Scientist: The target is the exodeoxyribonuclease 7 small subunit from Eubacterium: MENKKNIEQNFNEVEKIIEAMQKEDVTLDESFKLYNQGLKIIKDCNQQIETIEKQIKIINEEAQQNV

The starting minibinder is: SEKRGALIKELKLLLRIFKNVKAMGLPLSKELIEELIKELERIIEKVEKGDVSDEEVEEIERAVLRLYEKVTNGEVTDEDIEELIKVLKKA

Backbone model:
């Protein structure tokens, strides 16, 4: 539950970064800075997602074995 | 899924950086950048609609991550762009 909420908050932060990159006055340097910030957030999300998916897979495999 | 959501954000980030690069005239083929932008927009829509398999999601993510590393290091070439386009067109 909290992990999904944190992932959604991080997705919202990435959306704000994408919006900032869309601004007409953004420079190339600012574009790469925003890109790197967004990428770092997504890398953290991907680690959290893999942990959650691994936990779900273990739970499902255990449930199938007990049935 | 959350993994598909993360891929959509990765693709949108890549789309934005290449739109900005195109506008600023870096030494990359504008025709290749335009083609990449078009394929990214198509794939984002397909992933949002659930029209991309889990196996395709993993292949696209690997190719996107490879290009991200090149962009971050300032080492991206036309050949790197062509390679990503090739992967995207398979989906």
């Amino acid at each position: 539950m909290e992990n999904k909420k944190n992932i959604e908050q991080n997705f919202n932060e990435v959306e704000k970064i994408i919006e900032a990159m869309q601004k007409e006055d953004v420079t190339l340097d600012e574009s790469f800075k925003l890109y790197n910030q967004g990428l770092k957030i997504i890398k953290d999300c991907n680690q959290q997602i893999e942990t959650i998916e691994k936990q779900i897979k273990i739970i499902n495999e255990e449930a199938q074995q007990n049935v | 899924s959350e993994k598909r959501g993360a891929l959509i954000k990765e693709l949108k980030l890549l789309l934005r950086i290449f739109k900005n690069v195109k506008a600023m005239g870096l030494p990359l083929s504008k025709e290749l950048i335009e083609e990449l932008i078009k394929e990214l927009e198509r794939i984002i829509e397909k992933v949002e609609k659930g029209d991309v398999s889990d196996e395709e999601v993993e292949e696209i993510e690997r190719a996107v991550l490879r290009l991200y590393e090149k962009v971050t290091n300032g080492e991206v070439t036309d050949e790197d762009i062509e390679e990503l386009i090739k992967v995207l067109k398979k989906a």

All structures and binding outcomes here are computed predictions, not laboratory measurements.

The first trial changes binder Glu2, which rests against target Ile49, to Met. How does binding shift, if at all?

Colleague: Predicted binding shifts upward, so this becomes the incumbent, the design that further changes build on. Met2 still meets Ile49, and binder Leu14 gains contact with target Tyr35. A nonpolar side chain probably suits isoleucine better than a carboxylate does.

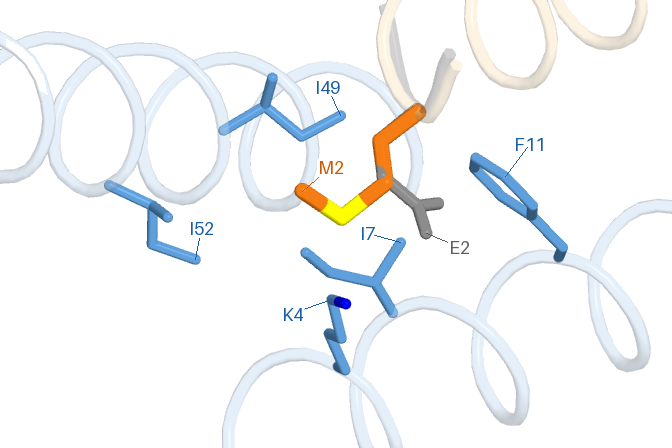
Glu2 to Met, with the old side chain gray, the new one orange and target residues, including Ile7 and Ile49, blue. In every panel, a dashed line is a polar contact in that particular model; the text follows the consensus of the predictions, so the two can differ.

Scientist: Binder Lys3 forms a salt bridge with target Glu53. Is Lys3 to Met an upgrade?

Colleague: No, it's a predicted downgrade. Met3 lies against target Ile49 instead, which apparently doesn't repay the lost charge pair.

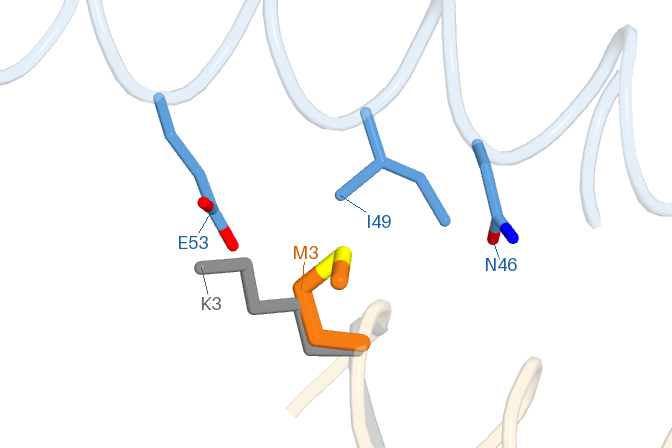
Lys3 to Met, with target Asn46, Ile49 and Glu53.

Scientist: Binder Glu10 leans on target Ile42. Can the Glu10 to Asp variant out-bind the incumbent?

Colleague: No, it's predicted to fall far short, with no dependable placement on the target. Asp keeps the charge but is a methylene shorter, so reach may matter, as may its weaker preference for helices.

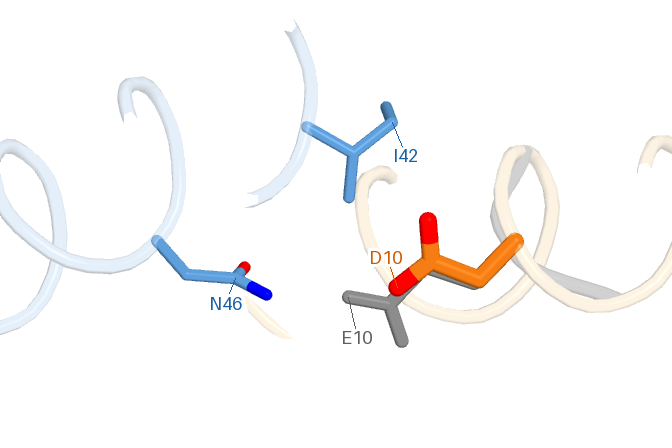
Glu10 to Asp, overlaid on the earlier pose, with target Ile42 and Asn46.

Scientist: Binder Leu14 touches target Tyr35. Does Leu14 to Ile compromise binding?

Colleague: Yes, it compromises predicted binding. Ile14 still touches Tyr35, so the contacts don't explain the loss. Branching close to the backbone may fit this helix less well.

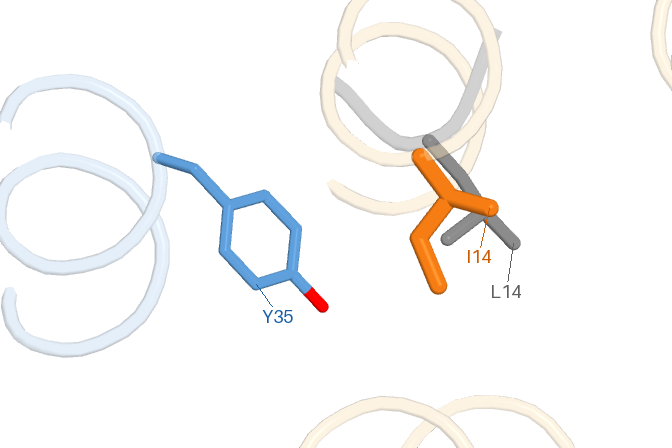
Leu14 to Ile, with target Tyr35.

Scientist: In the binder's third helix, Glu69 makes a salt bridge to target Lys43. Predict the effect of Glu69 to Leu on complex formation.

Colleague: Complex formation is predicted to be strongly disfavoured, and the bound arrangement becomes uncertain. Leucine may be a poor neighbour for the charged tip of Lys43.

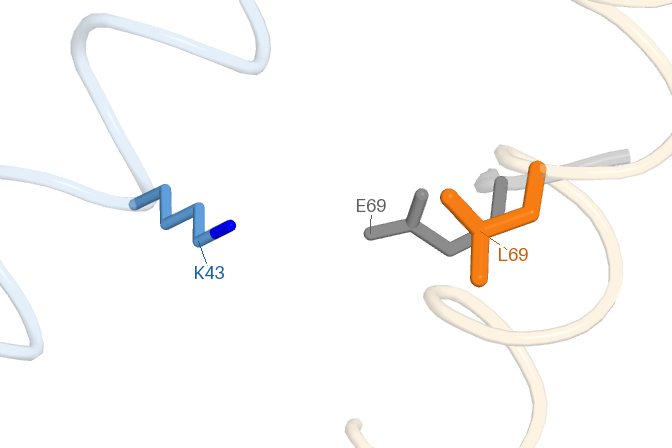
Glu69 to Leu, with target Lys43.

Scientist: Next door, binder Tyr68 sits against target Tyr35 and Leu39. Does Tyr68 to Lys improve binding, or is it a liability?

Colleague: It's a large predicted liability, leaving no trustworthy complex to inspect. A likely cause is the cost of bringing a charge onto that largely nonpolar patch.

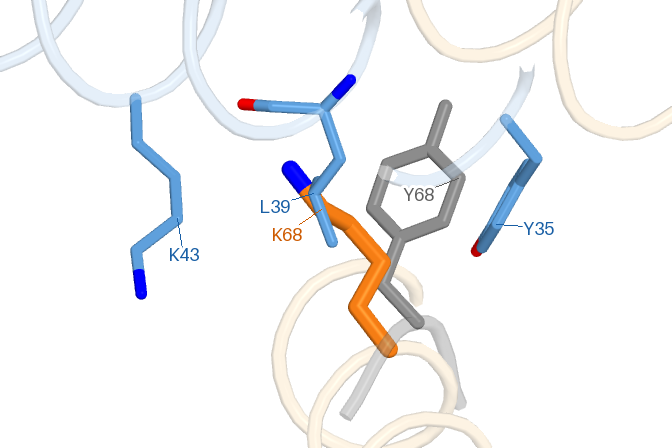
Tyr68 to Lys, overlaid on the earlier pose, with target Tyr35, Leu39 and Lys43.

Scientist: Back at binder Lys3, still paired with target Glu53, how does binding shift with Lys3 to Gly?

Colleague: It shifts sharply downward in the prediction, and the docking is unclear. Glycine cannot form the salt bridge and may also loosen the first helix, which would explain why it fares worse than Met.

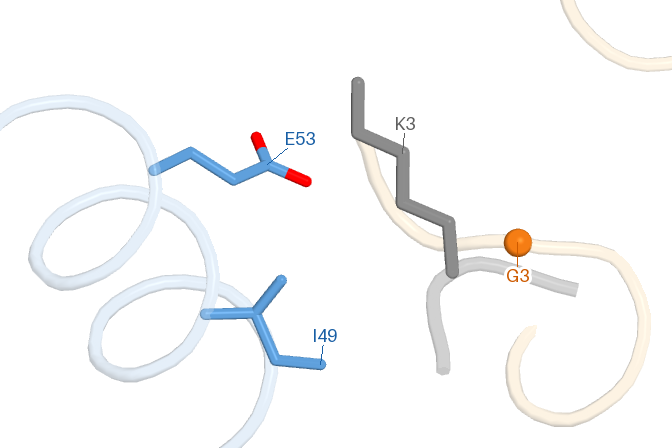
Lys3 to Gly, with target Ile49 and Glu53.

Scientist: Further along that helix, binder Arg16 contacts target Met21 and Gln22. Is Arg16 to Val an upgrade?

Colleague: Yes, it's a predicted upgrade, and Val16 joins Met2 in the incumbent. It touches the same target residues, so a compact nonpolar group probably supplies the packing without arginine's charge and flexibility.

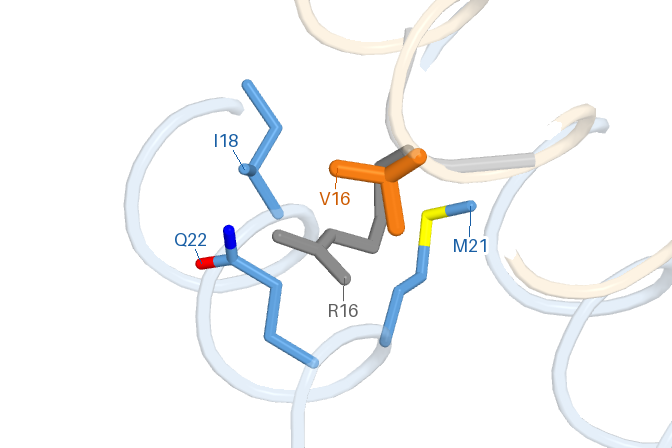
Arg16 to Val, with target Ile18, Met21 and Gln22.

Scientist: Binder Asn20 hydrogen-bonds to target Ser31 and the Met21 backbone. Binder Val21 grazes target Leu28 and Phe32, while binder Val71 rests on Phe32 and Tyr35. Can a variant combining Asn20 to Leu, Val21 to Phe and Val71 to Thr out-bind the incumbent?

Colleague: No, its predicted binding falls far short, with no reliable geometry. Leu cannot make those side-chain hydrogen bonds, Phe may crowd the interface, and Thr adds polarity to an aromatic patch. Any of them could be responsible.

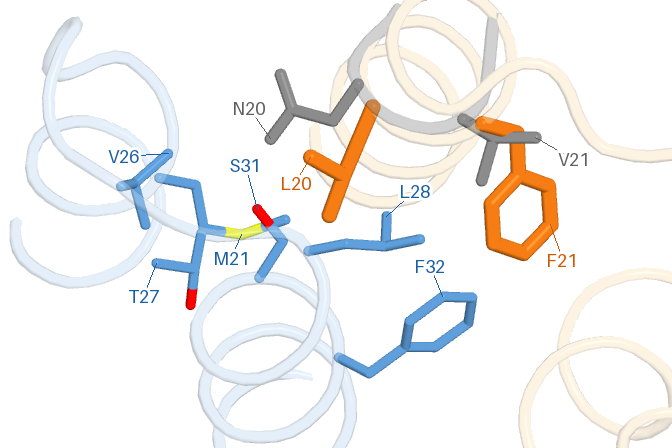
Asn20 to Leu and Val21 to Phe, overlaid on the earlier pose, with target Met21, Leu28, Ser31 and Phe32.

Scientist: Lys30, in the binder's second helix, has no lasting contact with the target. Does Lys30 to Pro compromise binding?

Colleague: No, predicted binding roughly matches the incumbent's, and Lys30 stays. Pro30 doesn't engage the target either. Proline often disrupts helices, but this position seems to tolerate it.

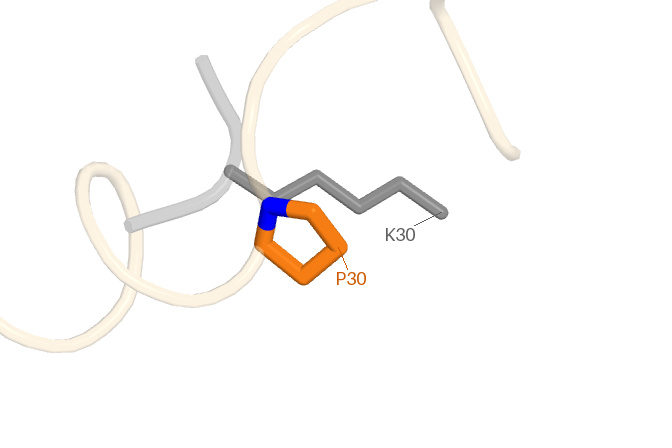
Lys30 to Pro, with no target residue near enough to draw.

Scientist: Binder Val16 now lies against target Met21 and Gln22. What does Val16 to Phe do to complex formation?

Colleague: It's predicted to be heavily disfavoured, and no convincing bound structure emerges. The site may accommodate compact valine or flexible arginine but lack room for a rigid ring.

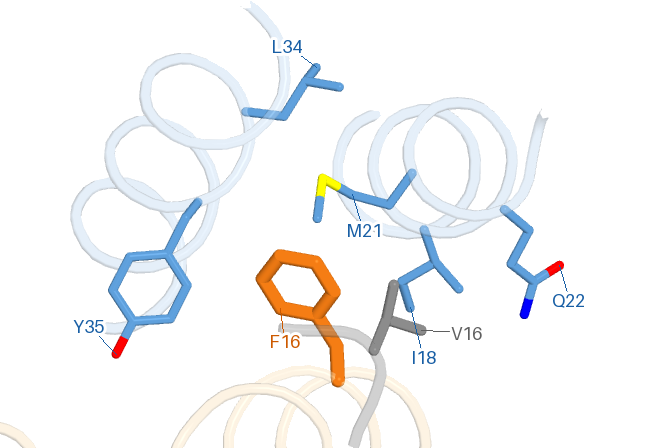
Val16 to Phe, with target Ile18, Met21, Gln22 and Tyr35.

Scientist: Does changing binder Lys3, the partner of target Glu53, to Asp improve binding, or is it a liability?

Colleague: It's a severe predicted liability, and the binder cannot be placed with confidence. Asp probably repels Glu53. Since Met and Gly also lose, the positive charge looks valuable here.

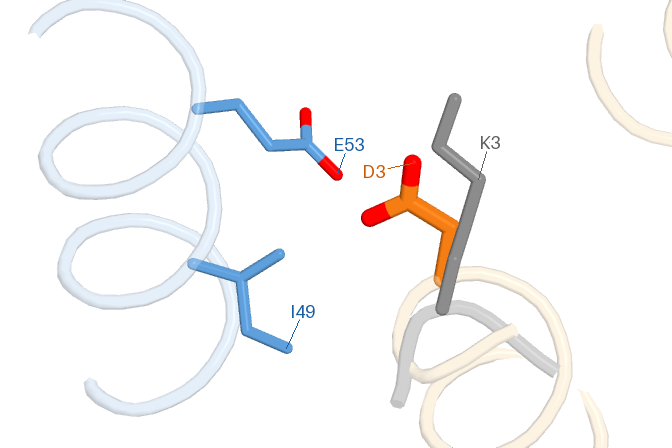
Lys3 to Asp, with target Ile49 and Glu53.

Scientist: Binder Ile17 nestles among target Met21, Ser31, Phe32 and Tyr35. Binder Asn20 bonds to Met21 and Ser31, and binder Thr72 skims target Tyr35 and Asn36. How does binding shift with Ile17 to Met, Asn20 to Glu and Thr72 to Ser together?

Colleague: Predicted binding shifts downward. Ser72 gains a hydrogen bond to Asn36, and binder Met2 reaches target Ile7. However, Met17 loses Ser31, and Glu20 only brushes target Met21, Val26 and Ser31. The lost Asn20 hydrogen bonds may outweigh the gains, though no change is isolated.

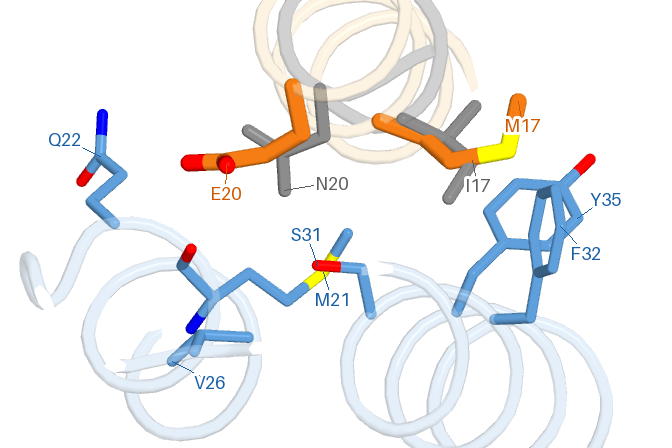
Ile17 to Met and Asn20 to Glu, with target Met21, Val26, Ser31, Phe32 and Tyr35.

Scientist: Binder Lys9 lies across target Phe11, Val14, Glu15 and Ile42, with a salt bridge to Glu15. Binder Tyr68 currently touches target Leu39, and binder Thr72 just reaches Tyr35 and Asn36. Is combining Lys9 to Leu, Tyr68 to Ser and Thr72 to Ile an upgrade?

Colleague: Yes, it's a large predicted upgrade, and all three enter the incumbent. Leu9 keeps the same neighbours without the salt bridge. Ser68 hydrogen-bonds to Tyr35 and still touches Leu39, while Ile72 packs against both. Binder Met2 gains target Ile7, and binder Glu69 bridges to target Lys43 again. Meanwhile, binder Lys12 loses target Glu15 and Ile18, and binder Leu13 loses Leu39. Better coverage of nonpolar surface is a plausible reason, but the credit belongs to the set.

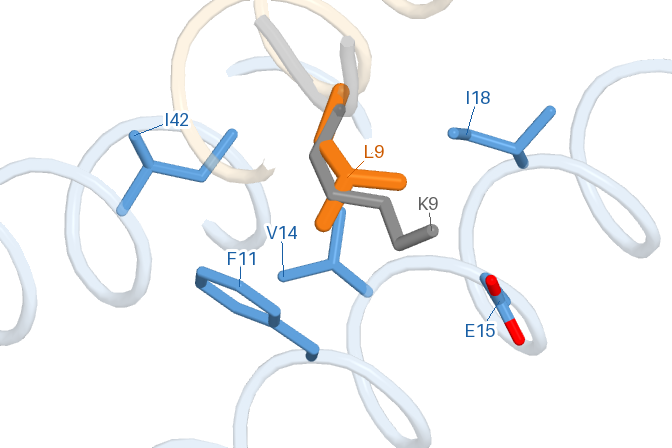
Lys9 to Leu, with target Phe11, Val14, Glu15 and Ile42.

Scientist: Binder Leu13 contacts target Val14, Ile18, Tyr35 and Gly38. Leu26, in a binder loop, meets target Leu28, and binder Leu65 grazes target Lys43. Can a variant with Leu13 to Asn, Leu26 to Arg and Leu65 to His out-bind the incumbent?

Colleague: No, it's predicted to fall short. Asn13 retains only Tyr35, adding a hydrogen bond to its backbone. Arg26 disengages, and His65 brushes target Asn46. Binder Glu61 loses its hydrogen bond to Asn46, and binder Ser68 now bonds to Tyr35 through its own backbone. Lost nonpolar packing may explain the decline, but the changes can't be separated.

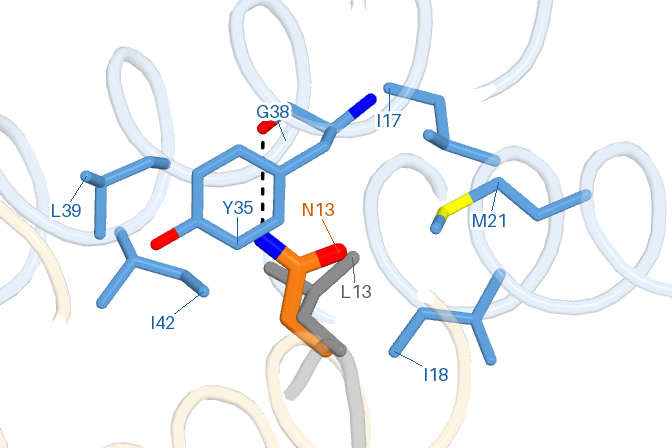
Leu13 to Asn, with target Ile18, Tyr35, Gly38 and Ile42.

Scientist: Binder Leu26 remains against target Leu28, then. Does Leu26 to Phe compromise binding?

Colleague: No, it's predicted to about match the incumbent, which stays. Phe26 touches both Leu28 and target Phe32, and binder Met24 picks up target Val26. These extra contacts apparently add little.

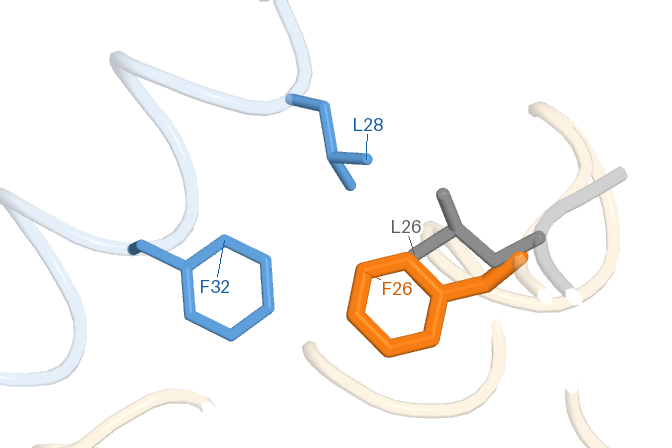
Leu26 to Phe, with target Leu28 and Phe32.

Scientist: Binder Ser68 hydrogen-bonds to target Tyr35 and touches Leu39. Predict the effect of Ser68 to Met on complex formation.

Colleague: It's predicted to be essentially unaffected, so Ser68 stays. Met68 packs against both residues and bonds to Tyr35 through its own backbone. Binder Met2 gains target Ile52, while binder Leu14 loses Tyr35. The serine hydroxyl therefore seems replaceable.

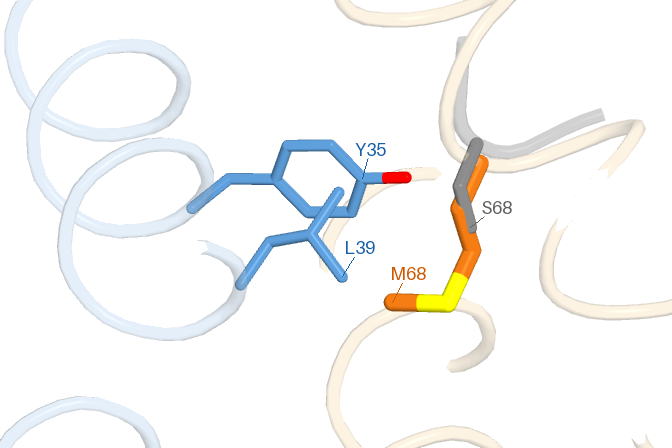
Ser68 to Met, with target Tyr35 and Leu39.

Scientist: Binder Glu69 pairs with target Lys43. Does Glu69 to Gln improve binding, or is it a liability?

Colleague: Neither; it's about neutral in the prediction, and Glu69 stays. Gln69 has no persistent target contact, and binder Met2 gains target Ile52. The salt bridge looks dispensable here, so leucine's earlier loss may reflect lost polarity, although that design also had different neighbouring residues.

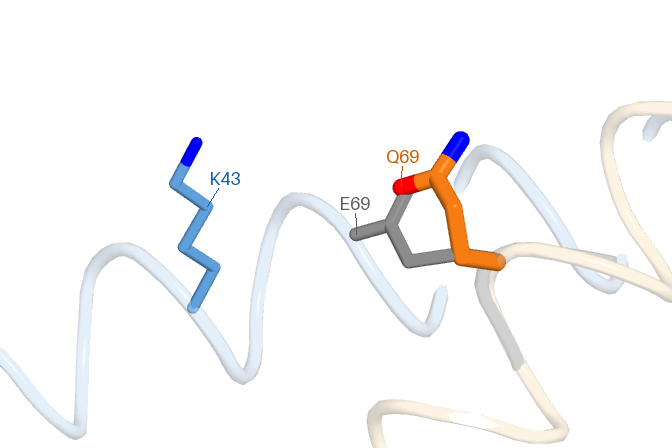
Glu69 to Gln, with target Lys43.

Scientist: Which design is best overall?

Colleague: The one carrying Glu2 to Met, Lys9 to Leu, Arg16 to Val, Tyr68 to Ser and Thr72 to Ile. It has a confidently modelled interface and is predicted to bind far better than the start: SMKRGALILELKLLLVIFKNVKAMGLPLSKELIEELIKELERIIEKVEKGDVSDEEVEEIERAVLRLSEKVINGEVTDEDIEELIKVLKKA

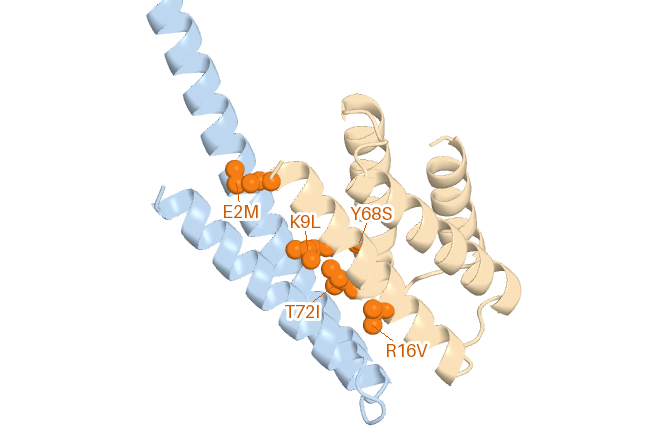
The whole final complex, with the target pale blue, the binder pale orange and side chains that differ from the start as orange spheres.

Scientist: What does this target want from a binder?

Colleague: The predictions favour a nonpolar face on the binder's first helix. Met2 covers target Ile7 and Ile49, Leu9 and Leu13 cover the surface around target Val14, and Val16 and Ile17 meet target Met21. From the third helix, Val71 and Ile72 cover target Phe32, Tyr35 and Leu39, with uncharged Ser or Met serving about equally at binder position 68.

Around that face, they favour keeping binder Lys3 positive, Glu10 at its full length and position 69 polar. Binder Asn20 and Glu61 supply hydrogen bonds, though neither is tested alone.

They disfavour a bulky ring at binder position 16, Ile at 14, Lys at 68 and Leu at 69. Adding nonpolar surface is expected to help only where its shape fits and it displaces no polar group that the interface depends on.